The target is a Nudix hydrolase domain-containing protein from the Terrabacteria group.

Target sequence: MQTLREKTISSEIKYTGYIINVRRDDVLLSDGKEHFREVVEHPGGVVIVPVTENNDIILVKQWRYPIGQELIELPAGKLTRGEDPFLAAKRELQEETGYSAESWESLGFIYTAPGFCDEKLYLYKAYDLSFSETNLDYGEIIEPLIVNIDLAWSMIKEGKITDAKTIIGLSLIK

Starting binder sequence: MARMVFRKLDEEAFERILAEYRARARVRESPDGDIFVDVEEPDRALVFIRASDGDLWLVITTYN

Predicted complex (target, then binder):
């Protein structure tokens, strides 16, 4: 009987960072052969699709250092250890956009790059919004913008929105 | 497919609704001091959240 499951023989941490760890595992495949896997460990995160009464989406623009570009994205943030994903989403929405919401719906979760990273993102729709004030994390510079959902889709078609979690989040509320 | 929705409650509504389930609820506490009260029913799950920031939530997961 053949299984897709791979068995860990050994694991070694190669890098311990502030956000990520990198490890190399020796694994045994179901055919009895040994291989190695390079794994980025990530705390995971949340993504919020904030929808106004007028069917506008609250987005943010920020510099994404790894690709050297500004991206237009849904509000999102990293989970901390033991943090409930919903409460993290509530916190991140308020911190990045200044909005709170009285109603939410889970949109499920996604894995962003499971071939080498264990990052899991929980997605939420947020509605019945009200504004208060922002409280950005250290090292975050974020510019809010509000766009109609149809305009957001045009921006996706035109290649102006290319962030995967943003495209997926907008797709899940259709 | 499960549907999970979250509604903010005031204190009176929160306590009134929670009282109906308290005897069979399971309590969890997060490292940040959030209190979760889980109630499992045959066709749904309820979670009452007393968040550390003072907000009160009812989460309903409906199974299909």
């Amino acid at each position: 009987m053949q299984t897709l499951r791979e068995k860990t023989i050994s694991s070694e941490i190669k890098y311990t960072g502030y956000i990520i760890n990198v490890r190399r595992d020796d694994v045994l495949l179901s055919d009895g052969k040994e291989h190695f896997r390079e794994v980025v460990e990530h705390p995971g995160g949340v993504v919020i699709v904030p929808v106004t009464e007028n069917n506008d989406i609250i987005l943010v623009k920020q510099w994404r250092y790894p690709i050297g570009q500004e991206l237009i994205e849904l509000p999102a943030g990293k989970l901390t250890r033991g943090e409930d994903p919903f409460l993290a989403a509530k916190r991140e929405l308020q911190e990045e956009t200044g909005y709170s919401a009285e109603s939410w719906e889970s949109l499920g979760f996604i894995y962003t790059a499971p071939g080498f990273c264990d990052e899991k993102l929980y997605l939420y729709k947020a509605y019945d919004l009200s504004f208060s004030e922002t409280n950005l994390d250290y090292g975050e510079i974020i510019e809010p913008l509000i766009v109609n959902i149809d305009l957001a889709w045009s921006m996706i078609k035109e290649g102006k929105i290319t962030d995967a979690k943003t495209i997926i989040g907008l797709s899940l509320i259709k | 497919m499960a549907r999970m929705v979250f509604r903010k409650l005031d204190e009176e509504a929160f306590e009134r609704i929670l009282a109906e389930y308290r005897a069979r609820a399971r309590v969890r506490e997060s490292p940040d001091g959030d209190i979760f009260v889980d109630v499992e029913e045959p066709d749904r799950a309820l979670v009452f959240i007393r968040a550390s920031d003072g907000d009160l939530w009812l989460v309903i997961t409906t199974y299909n």

Every structure and binding effect below is computed rather than measured.

The first variant is Phe36Leu. In the starting binder, which serves as the reference, Phe36 sits on strand 3 and rests against the target's Asp84 and Leu87. Introducing Phe36Leu sharply lowers predicted affinity. The complex cannot be modelled with confidence, so there are no new contacts to read. Leucine is still hydrophobic, but it may be too small to replace the broad face of the ring. Phe36 stays.

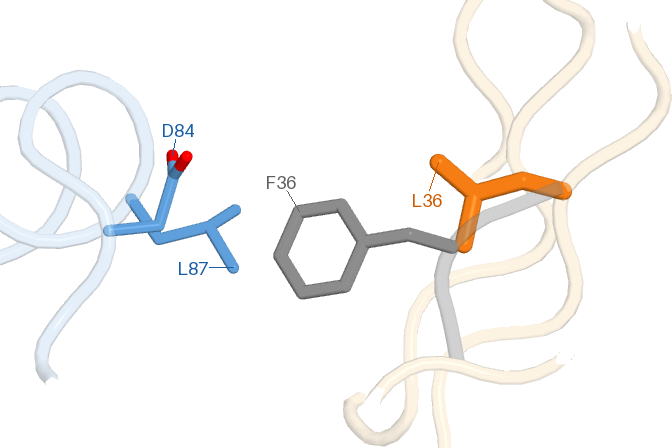
Binder mutation Phe36Leu beside target Asp84 and Leu87, with the old side chain gray, the new one orange and target residues blue. In every panel, a dashed line is a polar contact in that particular model; only those that persist from model to model count as bonds in the text.

Met4Gln changes a residue on binder strand 1 that lies against the target's Ser106 and shares a backbone-to-backbone hydrogen bond with it. Judged against the reference, the mutation confers improved predicted binding. Glutamine makes the same contacts, so they don't explain the gain, though a polar side chain may be more comfortable beside a serine. The Gln4 variant becomes the reference.

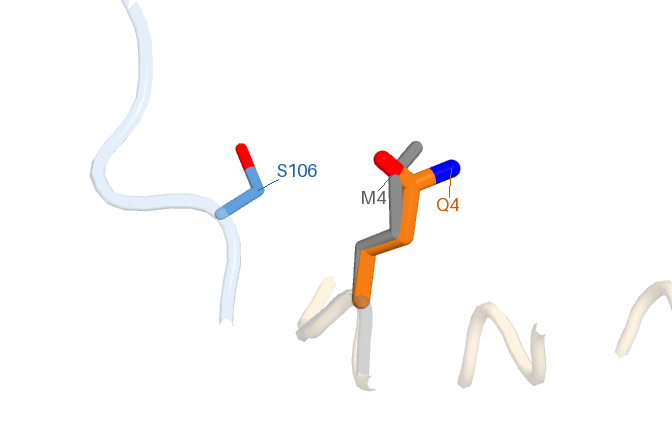
Met4Gln next to target Ser106.

Further along that strand is Phe6Trp. The binder's Phe6 nestles among the target's Phe86, Trp104, Glu105, Ser106 and Tyr124, and its backbone hydrogen-bonds to that of Trp104. With the reference as the baseline, Phe6Trp greatly lowers predicted affinity. Tryptophan keeps all those partners, but binder Gln4, Val5 and Ile49 lose their packing against target Ser106, Glu105 and Phe86, respectively. The larger ring probably props the surrounding surfaces apart, and Phe6 is kept.

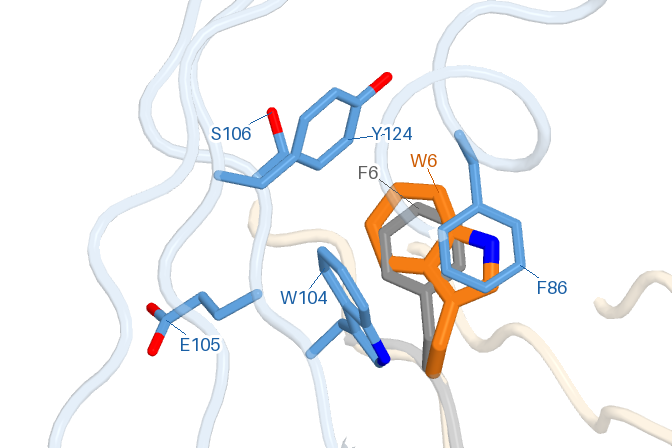
Phe6Trp among target Phe86, Trp104, Glu105, Ser106 and Tyr124.

Asp55Asn alters a residue on binder strand 5 that forms a salt bridge with the target's Lys90. Relative to the reference, this variant is predicted to bind much worse. Asparagine only grazes the lysine. Since the two side chains are nearly the same shape, the missing negative charge is the likely cause. The mutation is dropped.

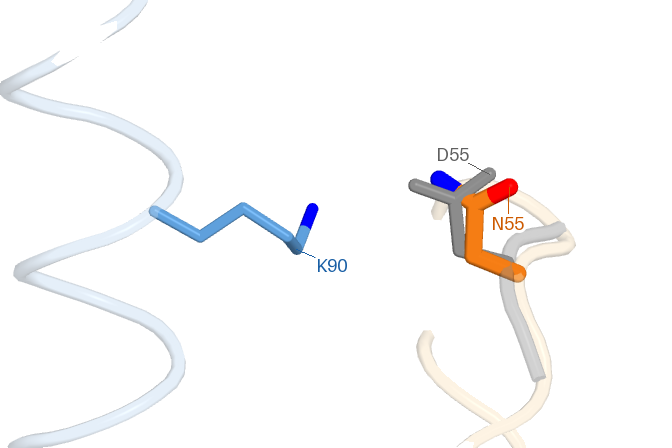
Asp55Asn facing target Lys90.

Asp32Tyr falls in a binder loop, where the aspartate has no consistent contact with the target. Introducing it raises the binder's predicted affinity. Tyrosine hydrogen-bonds to the target's Thr80 and to the backbone of Arg81, and it leans against Arg81 and Glu83. Its ring and hydroxyl seem well suited to this polar target loop, and removing a negative charge near Glu83 may also help. The reference now carries Gln4 and Tyr32.

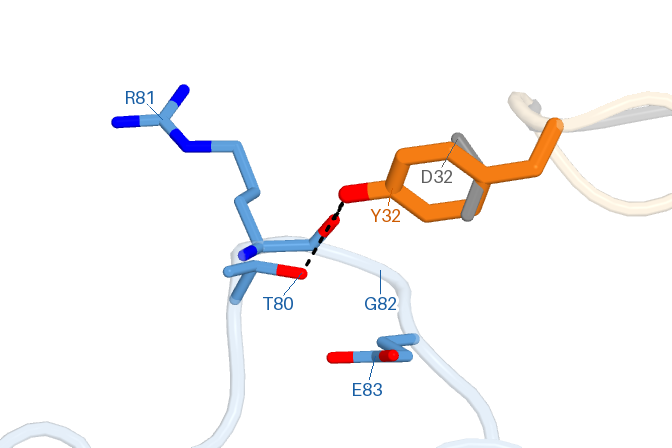
Asp32Tyr alongside target Thr80, Arg81, Gly82 and Glu83.

Nearby on binder strand 3, Asp34Gln replaces a residue that sits against the target's Leu87. Judged against the reference, it confers greatly diminished predicted binding, and no reliable arrangement of the complex emerges. The original contact does little to explain so large an effect. Perhaps the longer side chain doesn't fit, or the aspartate helps hold the binder's local shape. Asp34 remains.

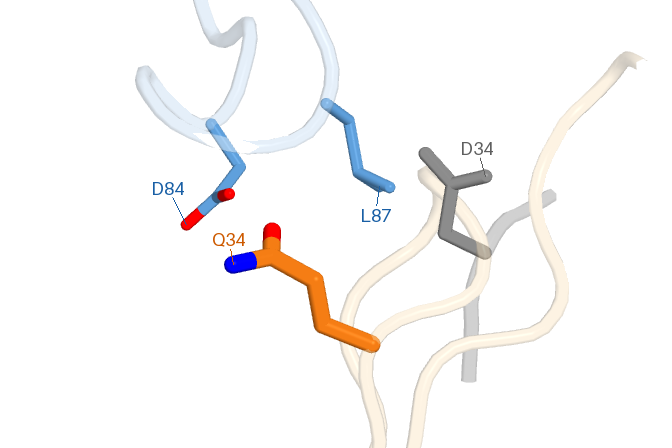
Asp34Gln laid onto the reference pose, near target Asp84 and Leu87.

Arg3Tyr goes back to binder strand 1, where the arginine makes a salt bridge with the target's Glu105. With the reference as the baseline, predicted affinity drops steeply, and the binder's placement becomes uncertain. Tyrosine cannot supply a positive charge, so the ion pair may be an important anchor for this end of the strand. Arg3 is retained.

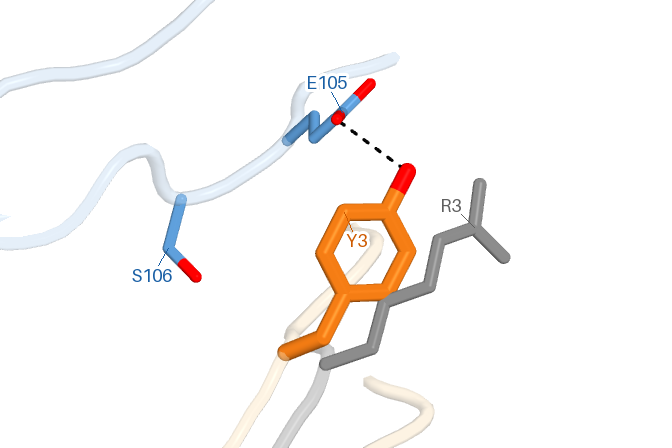
Arg3Tyr near target Glu105 and Ser106.

Phe6Leu puts a smaller, branched side chain in place of the binder ring that contacts target Phe86, Trp104, Glu105, Ser106 and Tyr124. Relative to the reference, it is expected to bind far worse. Leucine keeps the backbone bond and the other neighbors but no longer reaches Ser106, and binder Ile49 again loses target Phe86. Hydrophobicity alone appears insufficient here, and the branched shape may sit poorly among the aromatic rings. The reference is unchanged.

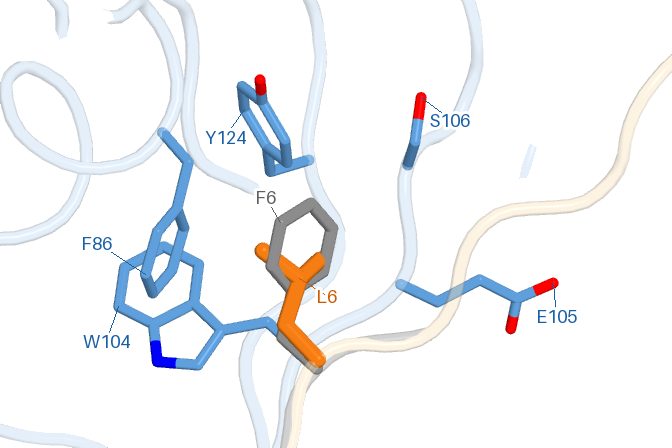
Phe6Leu with target Phe86, Trp104, Glu105, Ser106 and Tyr124.

Lys8Ile affects a residue on binder strand 1 that lies against the target's Glu102 and pairs with it through a backbone hydrogen bond. Introducing Lys8Ile strongly lowers predicted affinity and leaves no trustworthy model of the complex. Isoleucine could make the same backbone bond in principle, which points to the side chain. A flexible, positive lysine is plausibly a better neighbor for glutamate than a stiff hydrocarbon. Lys8 stays.

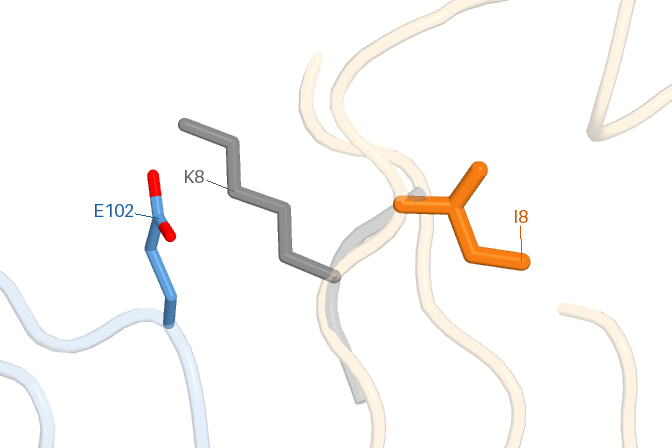
Lys8Ile laid onto the reference pose, beside target Glu102.

Phe6Glu swaps the binder ring lodged by target Phe86, Trp104 and Tyr124 for an acid. Judged against the reference, it confers much weaker predicted binding. Glutamate still touches those aromatics and keeps the backbone bond, but gives up target Glu105 and Ser106. Elsewhere, binder Val5 loses Glu105 while binder Asp55 picks up packing with target Lys90. Placing a carboxylate in a nonpolar site near Glu105 is probably costly, and the variant is set aside.

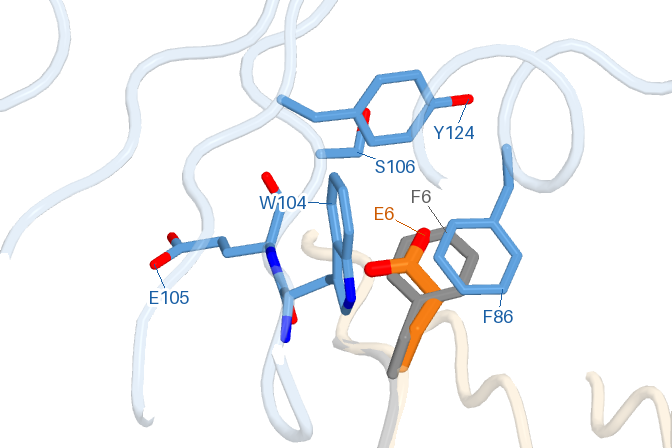
Phe6Glu against target Phe86, Trp104, Glu105, Ser106 and Tyr124.

Phe36Leu comes up again, now in a binder carrying Gln4 and Tyr32, with the phenylalanine still resting on target Asp84 and Leu87. With this reference as the baseline, it greatly lowers predicted affinity.

This time there is a model to inspect, and leucine touches both residues. Binder Lys8 gains a salt bridge to target Glu102, and binder Pro31 gains contact with target Thr80 and Glu83. However, strand 1 loses the Arg3 salt bridge and Val5 contact with target Glu105, along with Gln4's backbone bond to target Ser106. The smaller side chain may let the binder tilt and lift that end of the strand. Phe36 is kept.

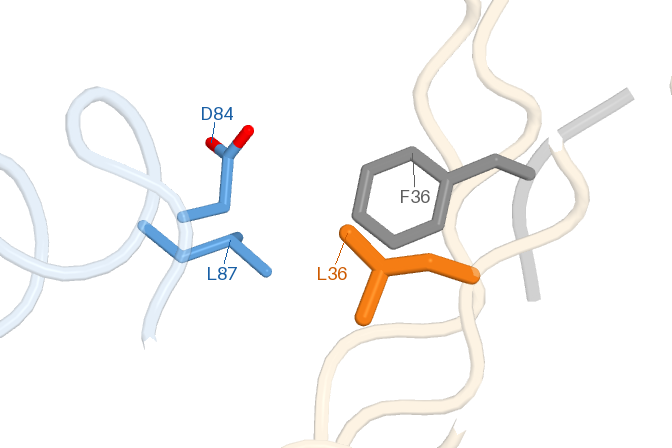
Phe36Leu in the Gln4 and Tyr32 background, with target Asp84 and Leu87.

Gln4Glu adds a negative charge to the binder residue that touches target Ser106 and bonds to its backbone. Relative to the reference, it is predicted to bind about the same. Both interactions persist, while packing against target Glu105 passes from binder Val5 to Arg3. The backbone bond needs no particular side chain, which may explain the tolerance. With nothing gained, Gln4 stays.

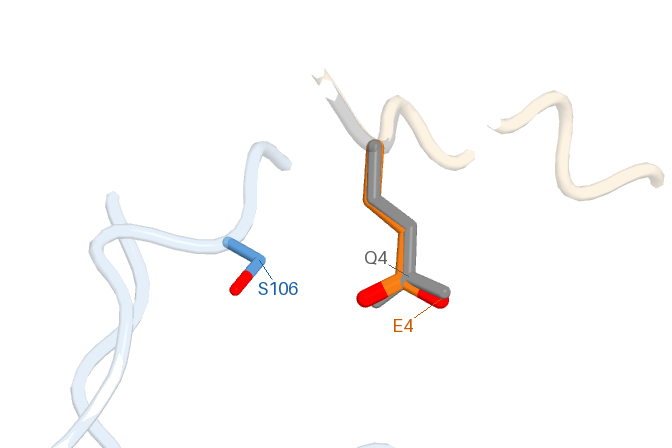
Gln4Glu beside target Ser106.

Phe6Met offers an unbranched, sulfur-containing side chain to the site where the binder's ring meets target Phe86, Trp104, Glu105, Ser106 and Tyr124. Introducing it keeps predicted affinity roughly where it was. Methionine has the same partners as leucine did, so missing Ser106 cannot by itself account for leucine's result. Here, though, binder Ile49 stays on target Phe86. A flexible nonpolar chain can probably mold to the site without disturbing its neighbors. The reference keeps Phe6.

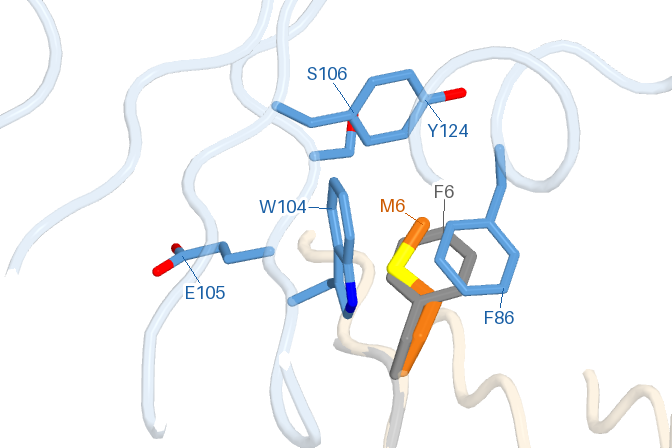
Phe6Met amid target Phe86, Trp104, Glu105, Ser106 and Tyr124.

Trp57Asp is on binder strand 5, where the tryptophan spreads across the target's Phe86, Lys90, Glu102 and Trp104. Judged against the reference, it confers severely diminished predicted binding, with no dependable docked structure. Aspartate removes a large nonpolar surface and would bring a negative charge near Glu102, either of which could outweigh any attraction to Lys90. It is not carried forward.

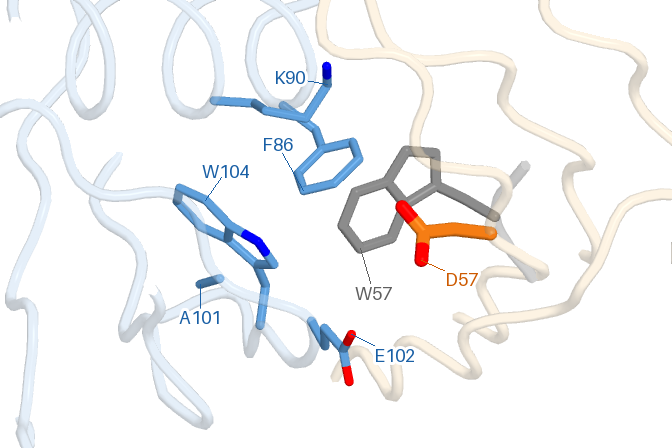
Trp57Asp laid onto the reference pose, by target Phe86, Lys90, Ala101, Glu102 and Trp104.

Asp55Leu makes the binder's salt-bridge partner for target Lys90 hydrophobic. With the reference as the baseline, it lowers predicted affinity, though less drastically than asparagine did. Leucine lies against the lysine, whose long hydrocarbon stem can accept such a neighbor. That contact seems to compensate only partly for the lost ion pair, so Asp55 stays.

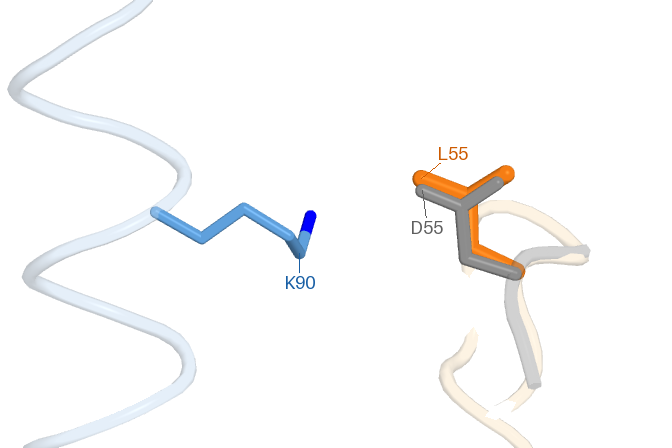
Asp55Leu next to target Lys90.

Asp55Gln replaces the same Lys90-binding aspartate with a longer, neutral amide. Relative to the reference, it is predicted to bind worse. Glutamine both touches and hydrogen-bonds to the target lysine, which may be why it suffers less than the shorter asparagine. Still, all the neutral replacements trail aspartate, suggesting that the charge matters. Asp55 is retained.

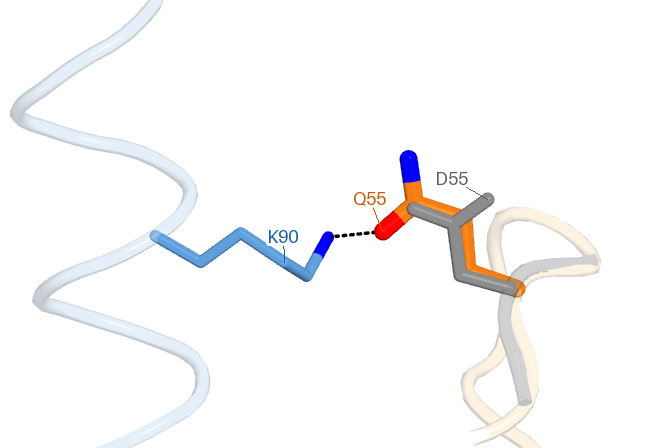
Asp55Gln opposite target Lys90.

Gln4Arg places a positive charge at the binder position that lies along target Ser106 and pairs with its backbone. Introducing it leaves predicted affinity essentially unchanged, and the contacts are the same too. Glutamine, glutamate and arginine fare alike, so this position appears to accept long polar side chains whatever their charge. Gln4 remains.

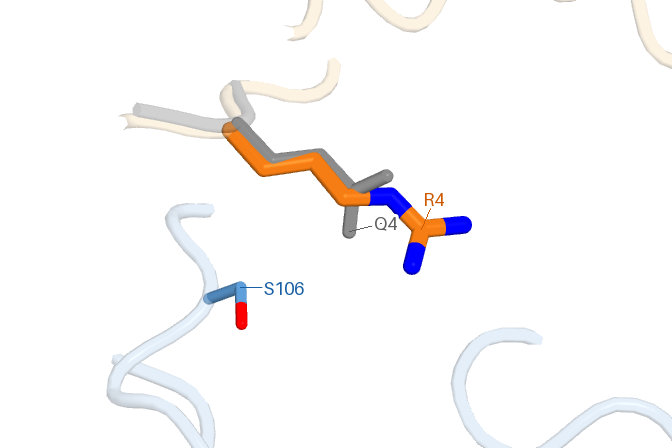
Gln4Arg alongside target Ser106.

Trp57Phe shrinks the binder aromatic that covers target Phe86, Lys90, Glu102 and Trp104. Judged against the reference, it confers improved predicted binding. Phenylalanine holds on to Phe86 and Lys90 but gives up Glu102 and Trp104, while binder Asp55 adds packing to its salt bridge with Lys90. The smaller ring may let strand 5 settle more snugly against the target helix while keeping the nonpolar cover that aspartate lacked. This variant becomes the reference.

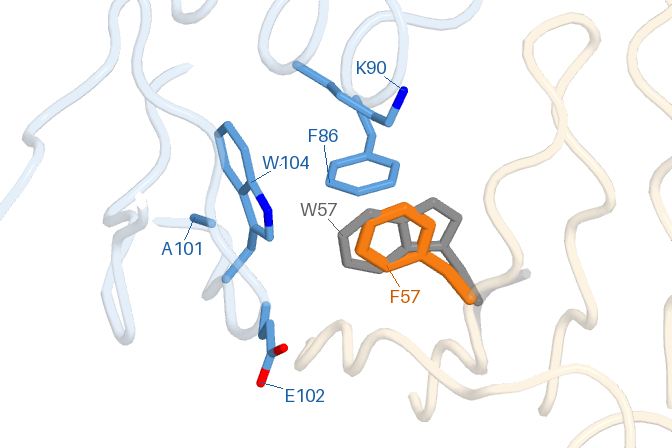
Trp57Phe with target Phe86, Lys90, Ala101, Glu102 and Trp104.

The best design overall combines Met4Gln, Asp32Tyr and Trp57Phe. It is predicted to bind far better than the starting binder, and its interface is modelled with confidence.

Final binder sequence: MARQVFRKLDEEAFERILAEYRARARVRESPYGDIFVDVEEPDRALVFIRASDGDLFLVITTYN

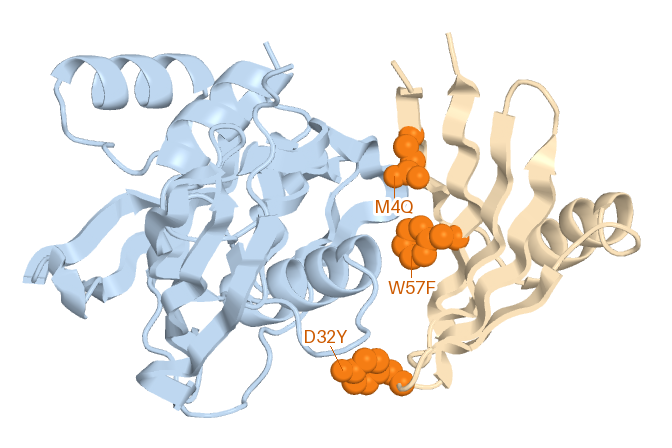
The whole final complex, with the target pale blue, the binder pale orange and the side chains that differ from the start as orange spheres.

For this target, the predictions favor a binder strand that pairs with the target's strand, through backbone bonds from binder positions 4, 6 and 8 to Ser106, Trp104 and Glu102. Position 4 does well with a long polar side chain. Position 6 needs a well-fitting nonpolar one, phenylalanine or methionine, and does badly with bulkier tryptophan, branched leucine or charged glutamate. Positive residues are favored on either side, with binder Arg3 at target Glu105 and binder Lys8 at target Glu102. In the final model, binder Arg7 also hydrogen-bonds to target Ser103, though no variant tests it.

On the target helix, the predictions favor covering Phe86 and Leu87 with nonpolar binder residues: phenylalanine at 36, phenylalanine in preference to tryptophan at 57, and the untested Ile49. Short Asp34 is preferred to glutamine beside Leu87. Target Lys90 is best met with negative charge, supplied by binder Asp55 and the untested Asp53, and the target loop from Thr80 to Glu83 rewards a tyrosine at binder position 32. The changes to avoid are removing the charges at binder positions 3, 8 and 55, shrinking Phe36 to leucine, and putting an acid in place of the aromatic at 6 or 57.